Side-chain swaps in a nanobody designed against 5-formyltetrahydrofolate cyclo-ligase

The target was 5-formyltetrahydrofolate cyclo-ligase from Gammaproteobacteria: MNSALKNQLRQSLRARRRQILPDQQHLAAQQLMRRVIKLSAYRRASHIAAYTASDGEISPEYLLRHAGLQKKRCYLPRIHLGGAGQKRMSFQRYYPRQTLRQNRYGIGEPAGLRYCAIAPAQLDIVLLPLAGFDKNGGRLGMGGGFYDRCFAFKKRSAQQKPLLIGIAHHCQEVSALPVDKWDIGLDMIITDRAVIIPKRGRGKA

The binder was a nanobody (VHH) with this starting sequence: QLQLVESGGGLVQAGGSMRLSCAASRNVYDYIVGWHRQAPGKQRELVAKIYDDVTQYADSVKGRFTISRDNTKNTVYLQMNSLKVEDTAVYYCAARSIGDSRQYWGQGTQVTVSS

Co-folded model of the target and the binder:
């Protein structure tokens, strides 16, 4: 699938997602929480990264609230401009009701206290938003490559953590997606309706 | 190191049932545990896998086979019903910690389905 076809698919899936009514979005967010909190990996996790939902994305806000009540540490992404305009992502500590500021992408970020950031390898679970997915573990990201670059180290090592969980509404499922060789593989996909374990593992056989 | 021991294989008539067991040397609740099979001259194929309560099956066995687990016994089961001659294979238990690429394998157990 070429880049133009991927962009068309992203637009179609985003349009489908935007049709979800506010009451349905709230129910979906609760269903997402219920599915995640039942996982043994979640119950044992101490450090959980999620995201701030935007543009009709399924919201992890109920899950983050539950994690806080369970005394787990939560983190949200923050985008940084590097040298020569290179952009990178870090994960900053998030407290419930913490003030978020908007970044250049319209996404709320925690105010950056450098000593509150966590190294990506120290995270137990990362919830990342998808534009689309298939049941084999193919995924369509949001187009920035931030998660792929941030977690590329997992391709080079047998490191178990973090668990990479793709998050989407069930309506964002498609029949098949190509897997690019530089895409970081997901360990799991969770929607408002299902938990999916990809047929190929992160390291593929 | 994780050790896996399969048991429960043998000879069964077509249409019959059989249950395979995979005993793990320690707790595998954080592992994806799967059954694979290899018929003579064929490549090894995934039959079923389980992580927590999430199960997935190959199309060829869906509706006939059920994977389950007992965490108190560190054991994963494969219940095989409505067996066919084409189910004849060596069945291997495999386990991989979720998020890891290293897979541990048992030595296998023979299942033979006679017509």
């Amino acid at each position: 699938m070429n880049s133009a076809l991927k962009n068309q698919l992203r637009q179609s899936l985003r349009a489908r997602r935007r049709q979800i009514l506010p009451d349905q979005q709230h129910l979906a967010a609760q269903q997402l929480m219920r599915r995640v909190i039942k996982l043994s990996a979640y119950r044992r996790a101490s450090h959980i990264a999620a995201y701030t939902a935007s543009d009709g994305e399924i919201s992890p806000e109920y899950l983050l609230r539950h994690a806080g009540l369970q005394k787990k540490r939560c983190y949200l992404p923050r985008i940084h401009l590097g040298g020569a305009g290179q952009k990178r992502m870090s994960f900053q500590r998030y407290y419930p009701r913490q003030t978020l500021r908007q970044n250049r992408y319209g996404i709320g970020e925690p105010a950056g206290l450098r000593y509150c950031a966590i190294a990506p390898a120290q995270l137990d679970i990362v919830l990342l938003p998808l534009a689309g997915f298939d049941k084999n573990g193919g995924r369509l990201g949001m187009g920035g490559g931030f998660y792929d670059r941030c977690f590329a180290f997992k391709k080079r090592s047998a490191q178990q953590k973090p668990l990479l969980i793709g998050i989407a509404h069930h309506c964002q499922e498609v029949s098949a997606l190509p897997v690019d060789k530089w895409d970081i593989g997901l360990d799991m996909i969770i929607t408002d309706r299902a938990v999916i374990i990809p047929k190929r593992g992160r390291g593929k056989a | 190191q994780l050790q896996l021991v399969e048991s429960g294989g043998g000879l069964v008539q077509a249409g019959g049932s059989m249950r395979l067991s995979c005993a793990a040397s320690r707790n595998v609740y954080d592992y994806i545990v799967g059954w694979h099979r290899q018929a003579p001259g064929k490549q090894r194929e995934l039959v079923a896998k389980i992580y927590d309560d999430v199960t997935q099956y190959a199309d060829s066995v869906k509706g006939r086979f059920t994977i389950s687990r007992d965490n108190t016994k560190n054991t994963v089961y494969l219940q095989m019903n409505s067996l066919k001659v084409e189910d004849t294979a060596v069945y291997y238990c495999a386990a991989r910690s979720i998020g890891d690429s290293r897979q541990y394998w048992g030595q296998g157990t023979q299942v033979t389905v006679s017509s």

The site lay mostly near the target's C-terminus. It combined a hydrophobic patch (Leu163, Met188, Val195 and Ile197) with polar loop residues such as Gln160, Asp187 and Arg202, and a helix bearing Ser40 and Arg44. Numbering is sequential along each chain and follows no antibody scheme. All structures and binding changes came from computer prediction, not laboratory measurement.

In the starting model, the nanobody's CDR1 met target Arg44 through Tyr29 and Asp30. CDR2 lay against target Met188, Val195 and Ile197 and reached Ser40, while CDR3 contacted target Gln160, Leu163, Asp187 and Arg202. Each design was made from, and compared with, the parent sequence, meaning the best design up to that point.

The first design carried Gly99Ser in CDR3, where the glycine's backbone formed hydrogen bonds with target Asp187 and Arg202. Predicted binding was weaker, and the swap was dropped. The variant could not be placed reliably, so the serine's contacts were unknown. Glycine can adopt backbone angles that strain other residues, and the loop may have needed that freedom.

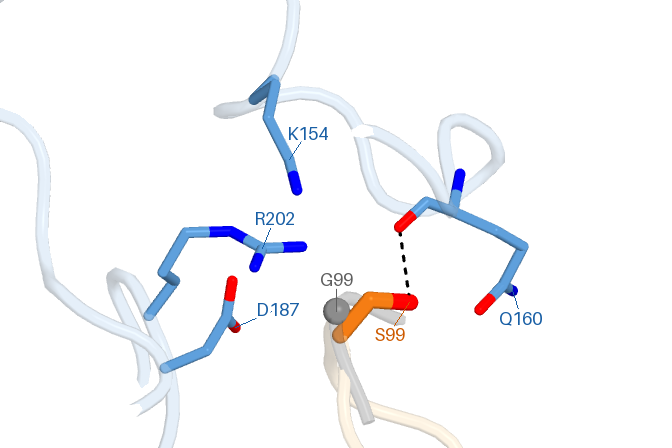
Gly99Ser near target Gln160, Asp187 and Arg202, with the old residue in gray, the new one in orange and the target's residues in blue. Only one of the repeated predictions is pictured each time, with dashes for its possible hydrogen bonds; the text counts only contacts that most of the models share.

Gly99Tyr put an aromatic ring on the same stretch of backbone, beside target Asp187 and Arg202. Predicted affinity fell, leaving the parent sequence unchanged. No dependable binding geometry emerged. Since small serine and bulky tyrosine both did worse, simply having a side chain here may have been the difficulty.

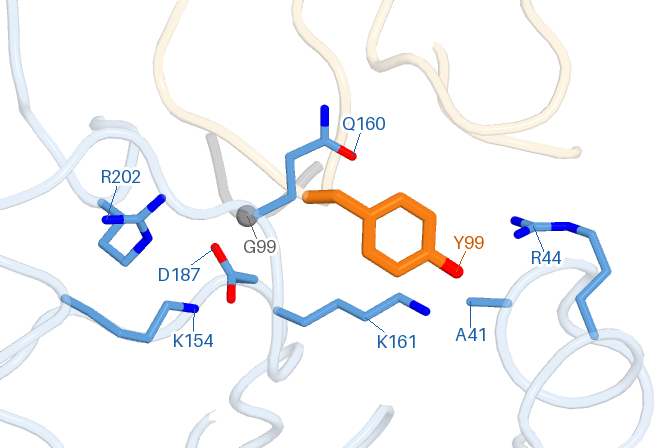
Gly99Tyr, overlaid on the parent sequence's pose, with target residues including Gln160, Asp187 and Arg202.

Gly99Arg gave that position a long, positively charged side chain, in principle a partner for target Asp187. This swap was expected to reduce affinity and was set aside. The arginine's placement was uncertain, but with polar, aromatic and charged replacements all disfavored, a backbone requirement for glycine was the simplest inference.

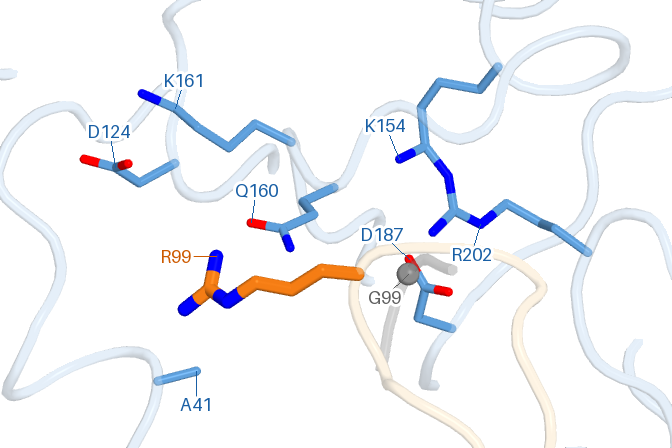
Gly99Arg among target Lys154, Gln160, Lys161, Asp187 and Arg202.

Arg96Lys changed a CDR3 residue that only grazed target Gly201. The design had weaker predicted binding, so arginine stayed. The model was too uncertain to assign contacts to lysine, and arginine's marginal contact did not explain the result. Positive charge alone was apparently no substitute for the shape or hydrogen bonding of the guanidinium group.

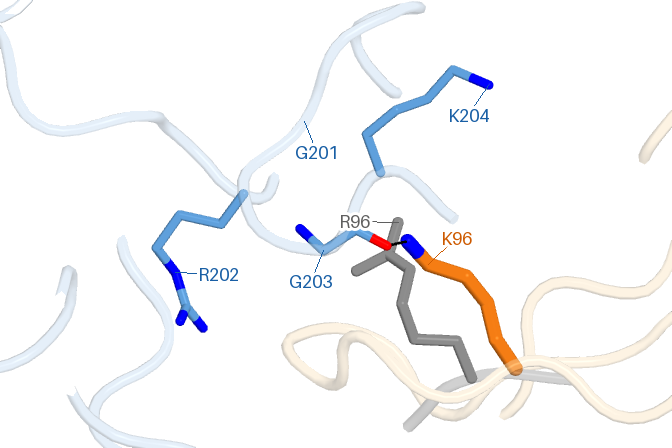
Arg96Lys beside target Gly201, Arg202, Gly203 and Lys204.

Ile98Phe enlarged the CDR3 side chain that rested against target Leu163 and Asp187. Predicted affinity was essentially unchanged, and the parent sequence kept isoleucine. Phenylalanine retained those neighbors and also reached target Met188. The hydrophobic patch seemed to accommodate a ring, although the added contact brought no evident benefit.

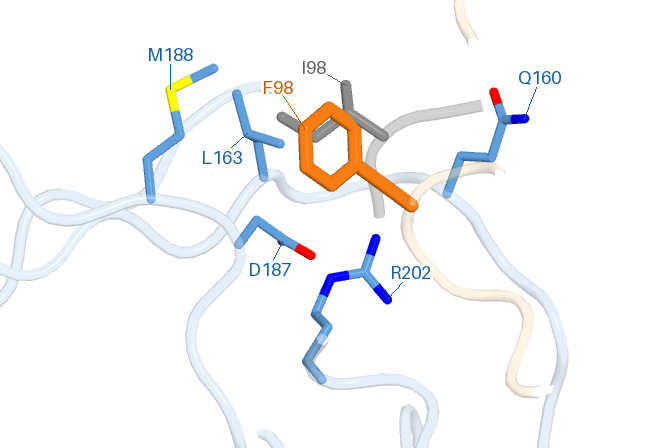
Ile98Phe with target Leu163, Asp187 and Met188.

Asp100Gly removed a CDR3 side chain that lay against target Gln160 and hydrogen-bonded to it. Predicted affinity rose sharply, and this design became the parent sequence. Gly100 only brushed target Gln160 and Arg202, but the binder's Ile98 now settled against target Met188. A more flexible loop may have seated Ile98 better, and removing a negative charge from a loop near target Asp187 may also have helped. A residue can make a hydrogen bond and still cost more than it contributes.

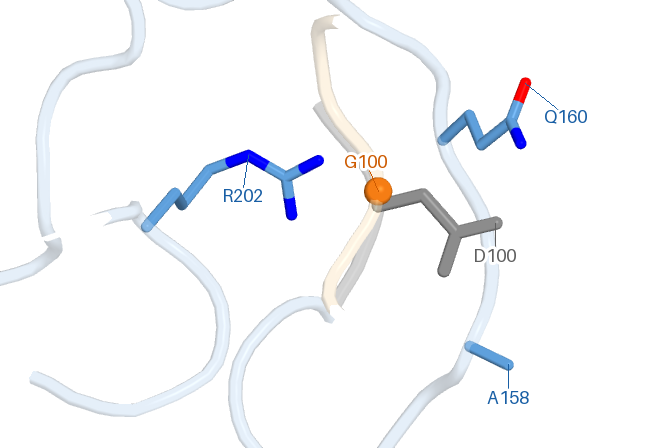
Asp100Gly near target Ala158, Gln160 and Arg202.

On this background, Ile98Tyr replaced the isoleucine that now touched target Leu163 and Met188. Predicted binding was much weaker, and the swap was discarded. The complex had no trustworthy arrangement to inspect. Phenylalanine had been tolerated, so the cost may have come from burying tyrosine's hydroxyl in a nonpolar patch. However, the two rings were tried in different parent sequences, and the altered loop might have had less room for either.

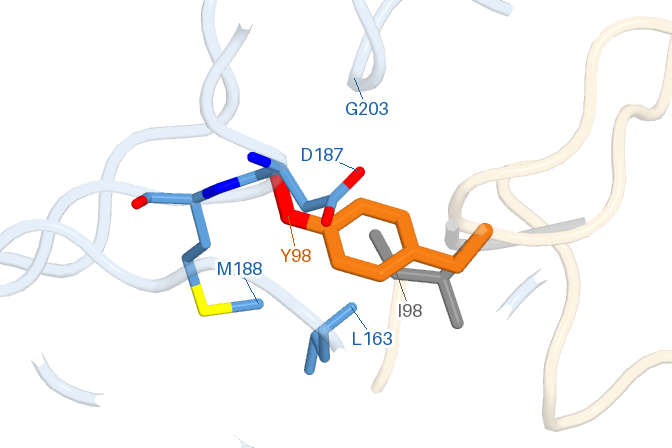
Ile98Tyr with target Leu163, Asp187, Met188 and Gly203.

Arg96Thr placed a short, neutral, branched residue where arginine skimmed target Gly201. It was expected to reduce affinity greatly and was not kept. Threonine's contacts could not be established. As with lysine, the outcome suggested a role for arginine beyond its visible contact, perhaps in shaping CDR3.

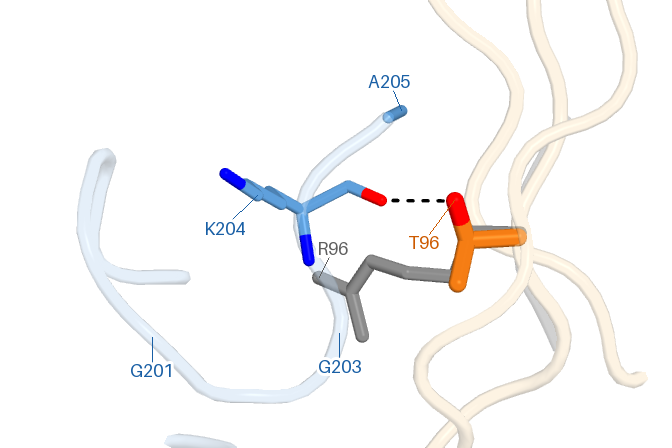
Arg96Thr beside target Gly201, Gly203, Lys204 and Ala205.

In CDR2, Lys49Phe replaced a lysine that leaned on target Ile197 and donated hydrogen bonds to the backbone of Ile197 and Pro198. Predicted affinity fell, and the parent sequence stood. Phenylalanine still touched Ile197 but could not form those bonds. Its broad, rigid ring presumably fitted too poorly to repay their loss.

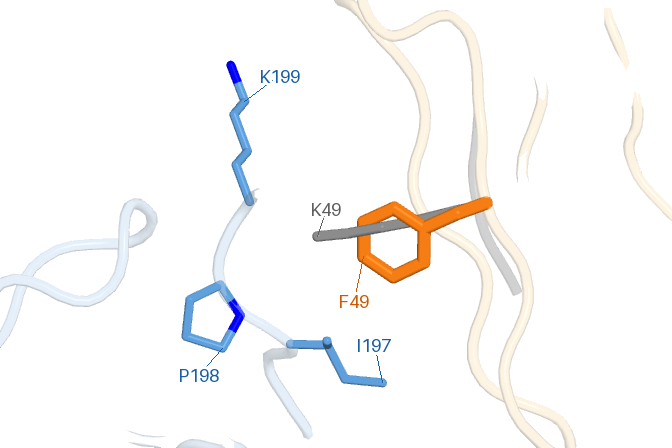
Lys49Phe facing target Ile197, Pro198 and Lys199.

Lys49Ile exchanged the same lysine, with its bonds to the target backbone at Ile197 and Pro198, for a compact aliphatic residue. Predicted binding was stronger, and the swap was carried forward. Like phenylalanine, isoleucine gave up the hydrogen bonds and kept the contact with Ile197, so contacts alone did not separate the two. Shape probably did: the smaller side chain may have fitted neatly while avoiding the cost of stripping water from a charged amine.

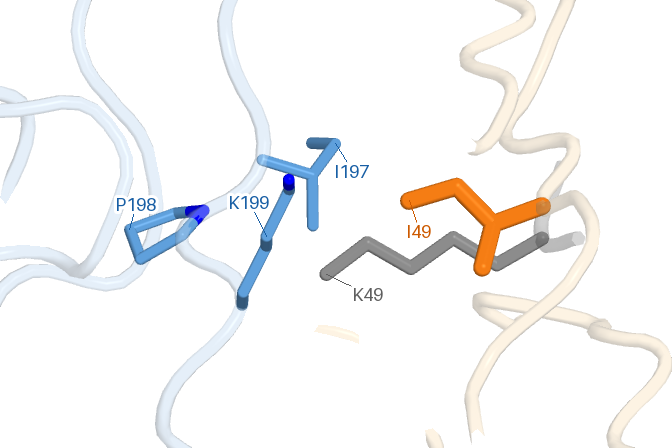
Lys49Ile facing target Ile197, Pro198 and Lys199.

Arg96Asn introduced a small amide in place of the CDR3 arginine at the fringe of target Gly201. A steep fall in predicted affinity followed, and arginine was retained. Asn96 made only glancing contact with target Arg202. Elsewhere, binder Ile32 and His36 gained contacts with Arg202 and binder Gly99 gained a backbone hydrogen bond to target Asp187, but binder Ile98 left target Met188. The interface seemed to have shifted, with the new contacts failing to make up for lost hydrophobic packing.

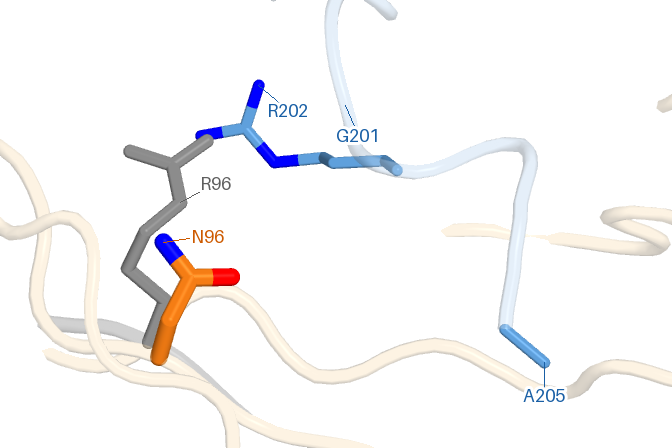
Arg96Asn near target Gly201, Arg202 and Ala205.

In CDR1, Ile32Val trimmed one carbon from a side chain that sat against target Ile197. The swap was expected to enhance affinity and entered the parent sequence. Valine preserved that contact, while binder Arg96 gained a hydrogen bond to the backbone of target Pro198 and the backbone of binder Gly99 gained one to target Arg202. The smaller residue may have let CDR3 settle closer to the target.

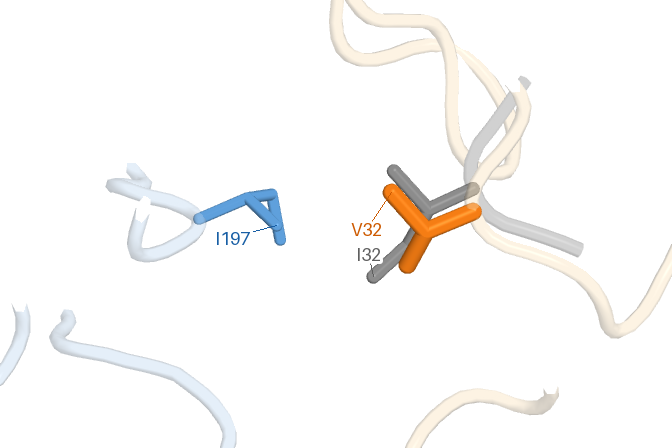
Ile32Val next to target Ile197.

Tyr51Ile altered the CDR2 tyrosine that spanned target Met188 and Ile197. Predicted binding became far weaker, so tyrosine remained. The variant's position on the target was unresolved. Hydrophobicity alone seemed insufficient here, possibly because isoleucine lacked the reach and flat face of the ring.

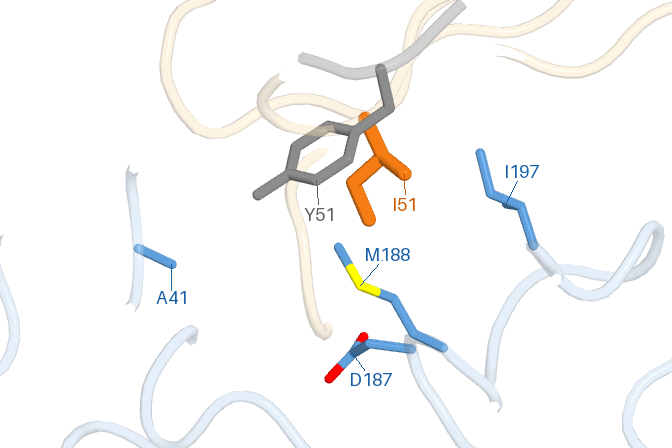
Tyr51Ile with target Ala41, Asp187, Met188 and Ile197.

Val32Tyr put a large aromatic residue where the CDR1 valine met target Ile197. Predicted affinity fell substantially, and the parent sequence kept valine. Tyrosine still touched Ile197 and added a hydrogen bond to the backbone of target Asp187. Binder Asp52, Val54 and Gly99 also gained contacts, but binder Leu46 parted from target Lys199 and binder Ile98 from target Met188. The ring probably pushed the surfaces out of register, consistent with a preference here for valine over both larger residues.

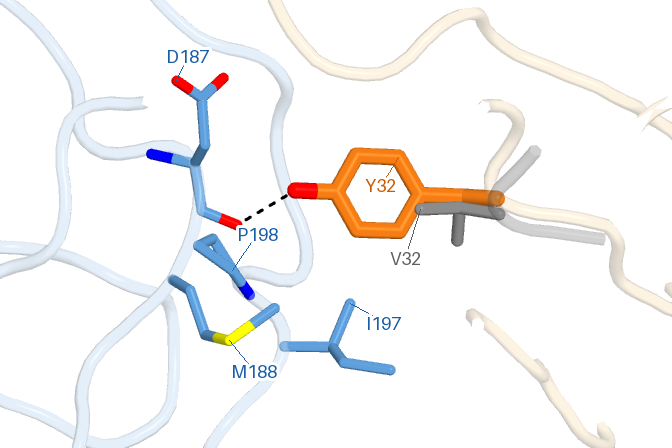
Val32Tyr among target Asp187, Met188, Ile197 and Pro198.

Tyr51Ser reduced the ring covering target Met188 and Ile197 to a small polar side chain. This design was expected to reduce affinity markedly and was not carried forward. Serine touched Ile197 but no longer reached Met188, and new packing of binder Asp52 on target Leu39 and binder Val54 on Ile197 did not compensate. Together with the isoleucine result, this suggested that position 51 needed a side chain broad enough to bridge the patch.

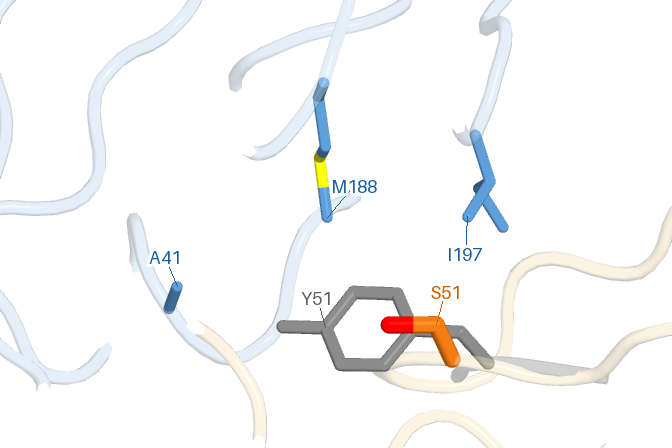
Tyr51Ser with target Ala41, Met188 and Ile197.

Asp52Glu lengthened a CDR2 acid that hydrogen-bonded to the backbone and side chain of target Ser40. Predicted affinity rose, and the swap was kept. Glutamate maintained those bonds and also packed against Ser40. Its extra methylene likely let the carboxylate reach the helix more comfortably, with no change in charge.

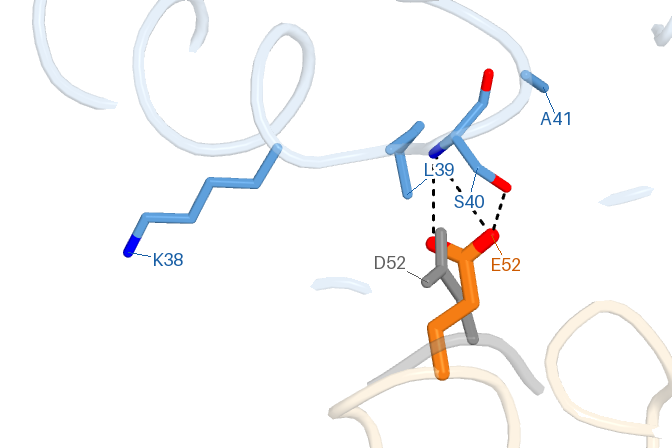
Asp52Glu beside target Lys38, Leu39, Ser40 and Ala41.

The best design overall was Ile32Val + Lys49Ile + Asp52Glu + Asp100Gly. Its predicted binding was much stronger than that of the starting nanobody, and its interface was modelled with confidence.

Its sequence was: QLQLVESGGGLVQAGGSMRLSCAASRNVYDYVVGWHRQAPGKQRELVAIIYEDVTQYADSVKGRFTISRDNTKNTVYLQMNSLKVEDTAVYYCAARSIGGSRQYWGQGTQVTVSS

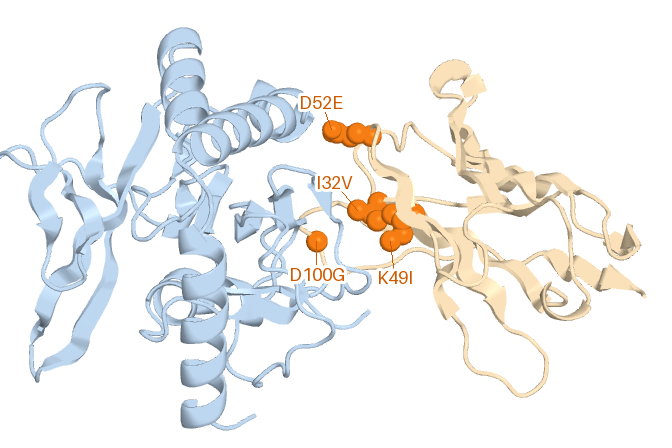
The whole final complex, with the target in pale blue, the binder in pale orange and the side chains that differ from the start as orange spheres.

Against this target, the predictions favored a binder that covered the hydrophobic patch with closely fitting side chains. The binder's aromatic Tyr51 bridged target Met188 and Ile197, its nonpolar Ile98 lay on Leu163, Met188 and Ile197, and its Val54 covered Val195. Compact aliphatic residues suited binder positions 32 and 49. Around that core, polar links ran from binder Asp30 to target Arg44, Glu52 to Ser40 and Ser97 to Gln160, and from binder Gln56 and Arg96 to the target backbone at Ile197 and Pro198. Of these polar positions, only 52 and 96 were varied, with the longer acid preferred at the former and arginine at the latter. CDR3 fared best with glycine at both 99 and 100.

The predictions argued against aromatic rings at binder positions 32 and 49, smaller residues at 51, tyrosine at 98, and replacing Arg96 or Gly99. Designs that gave up packing against target Met188 had much weaker predicted binding, even when they gained contacts elsewhere.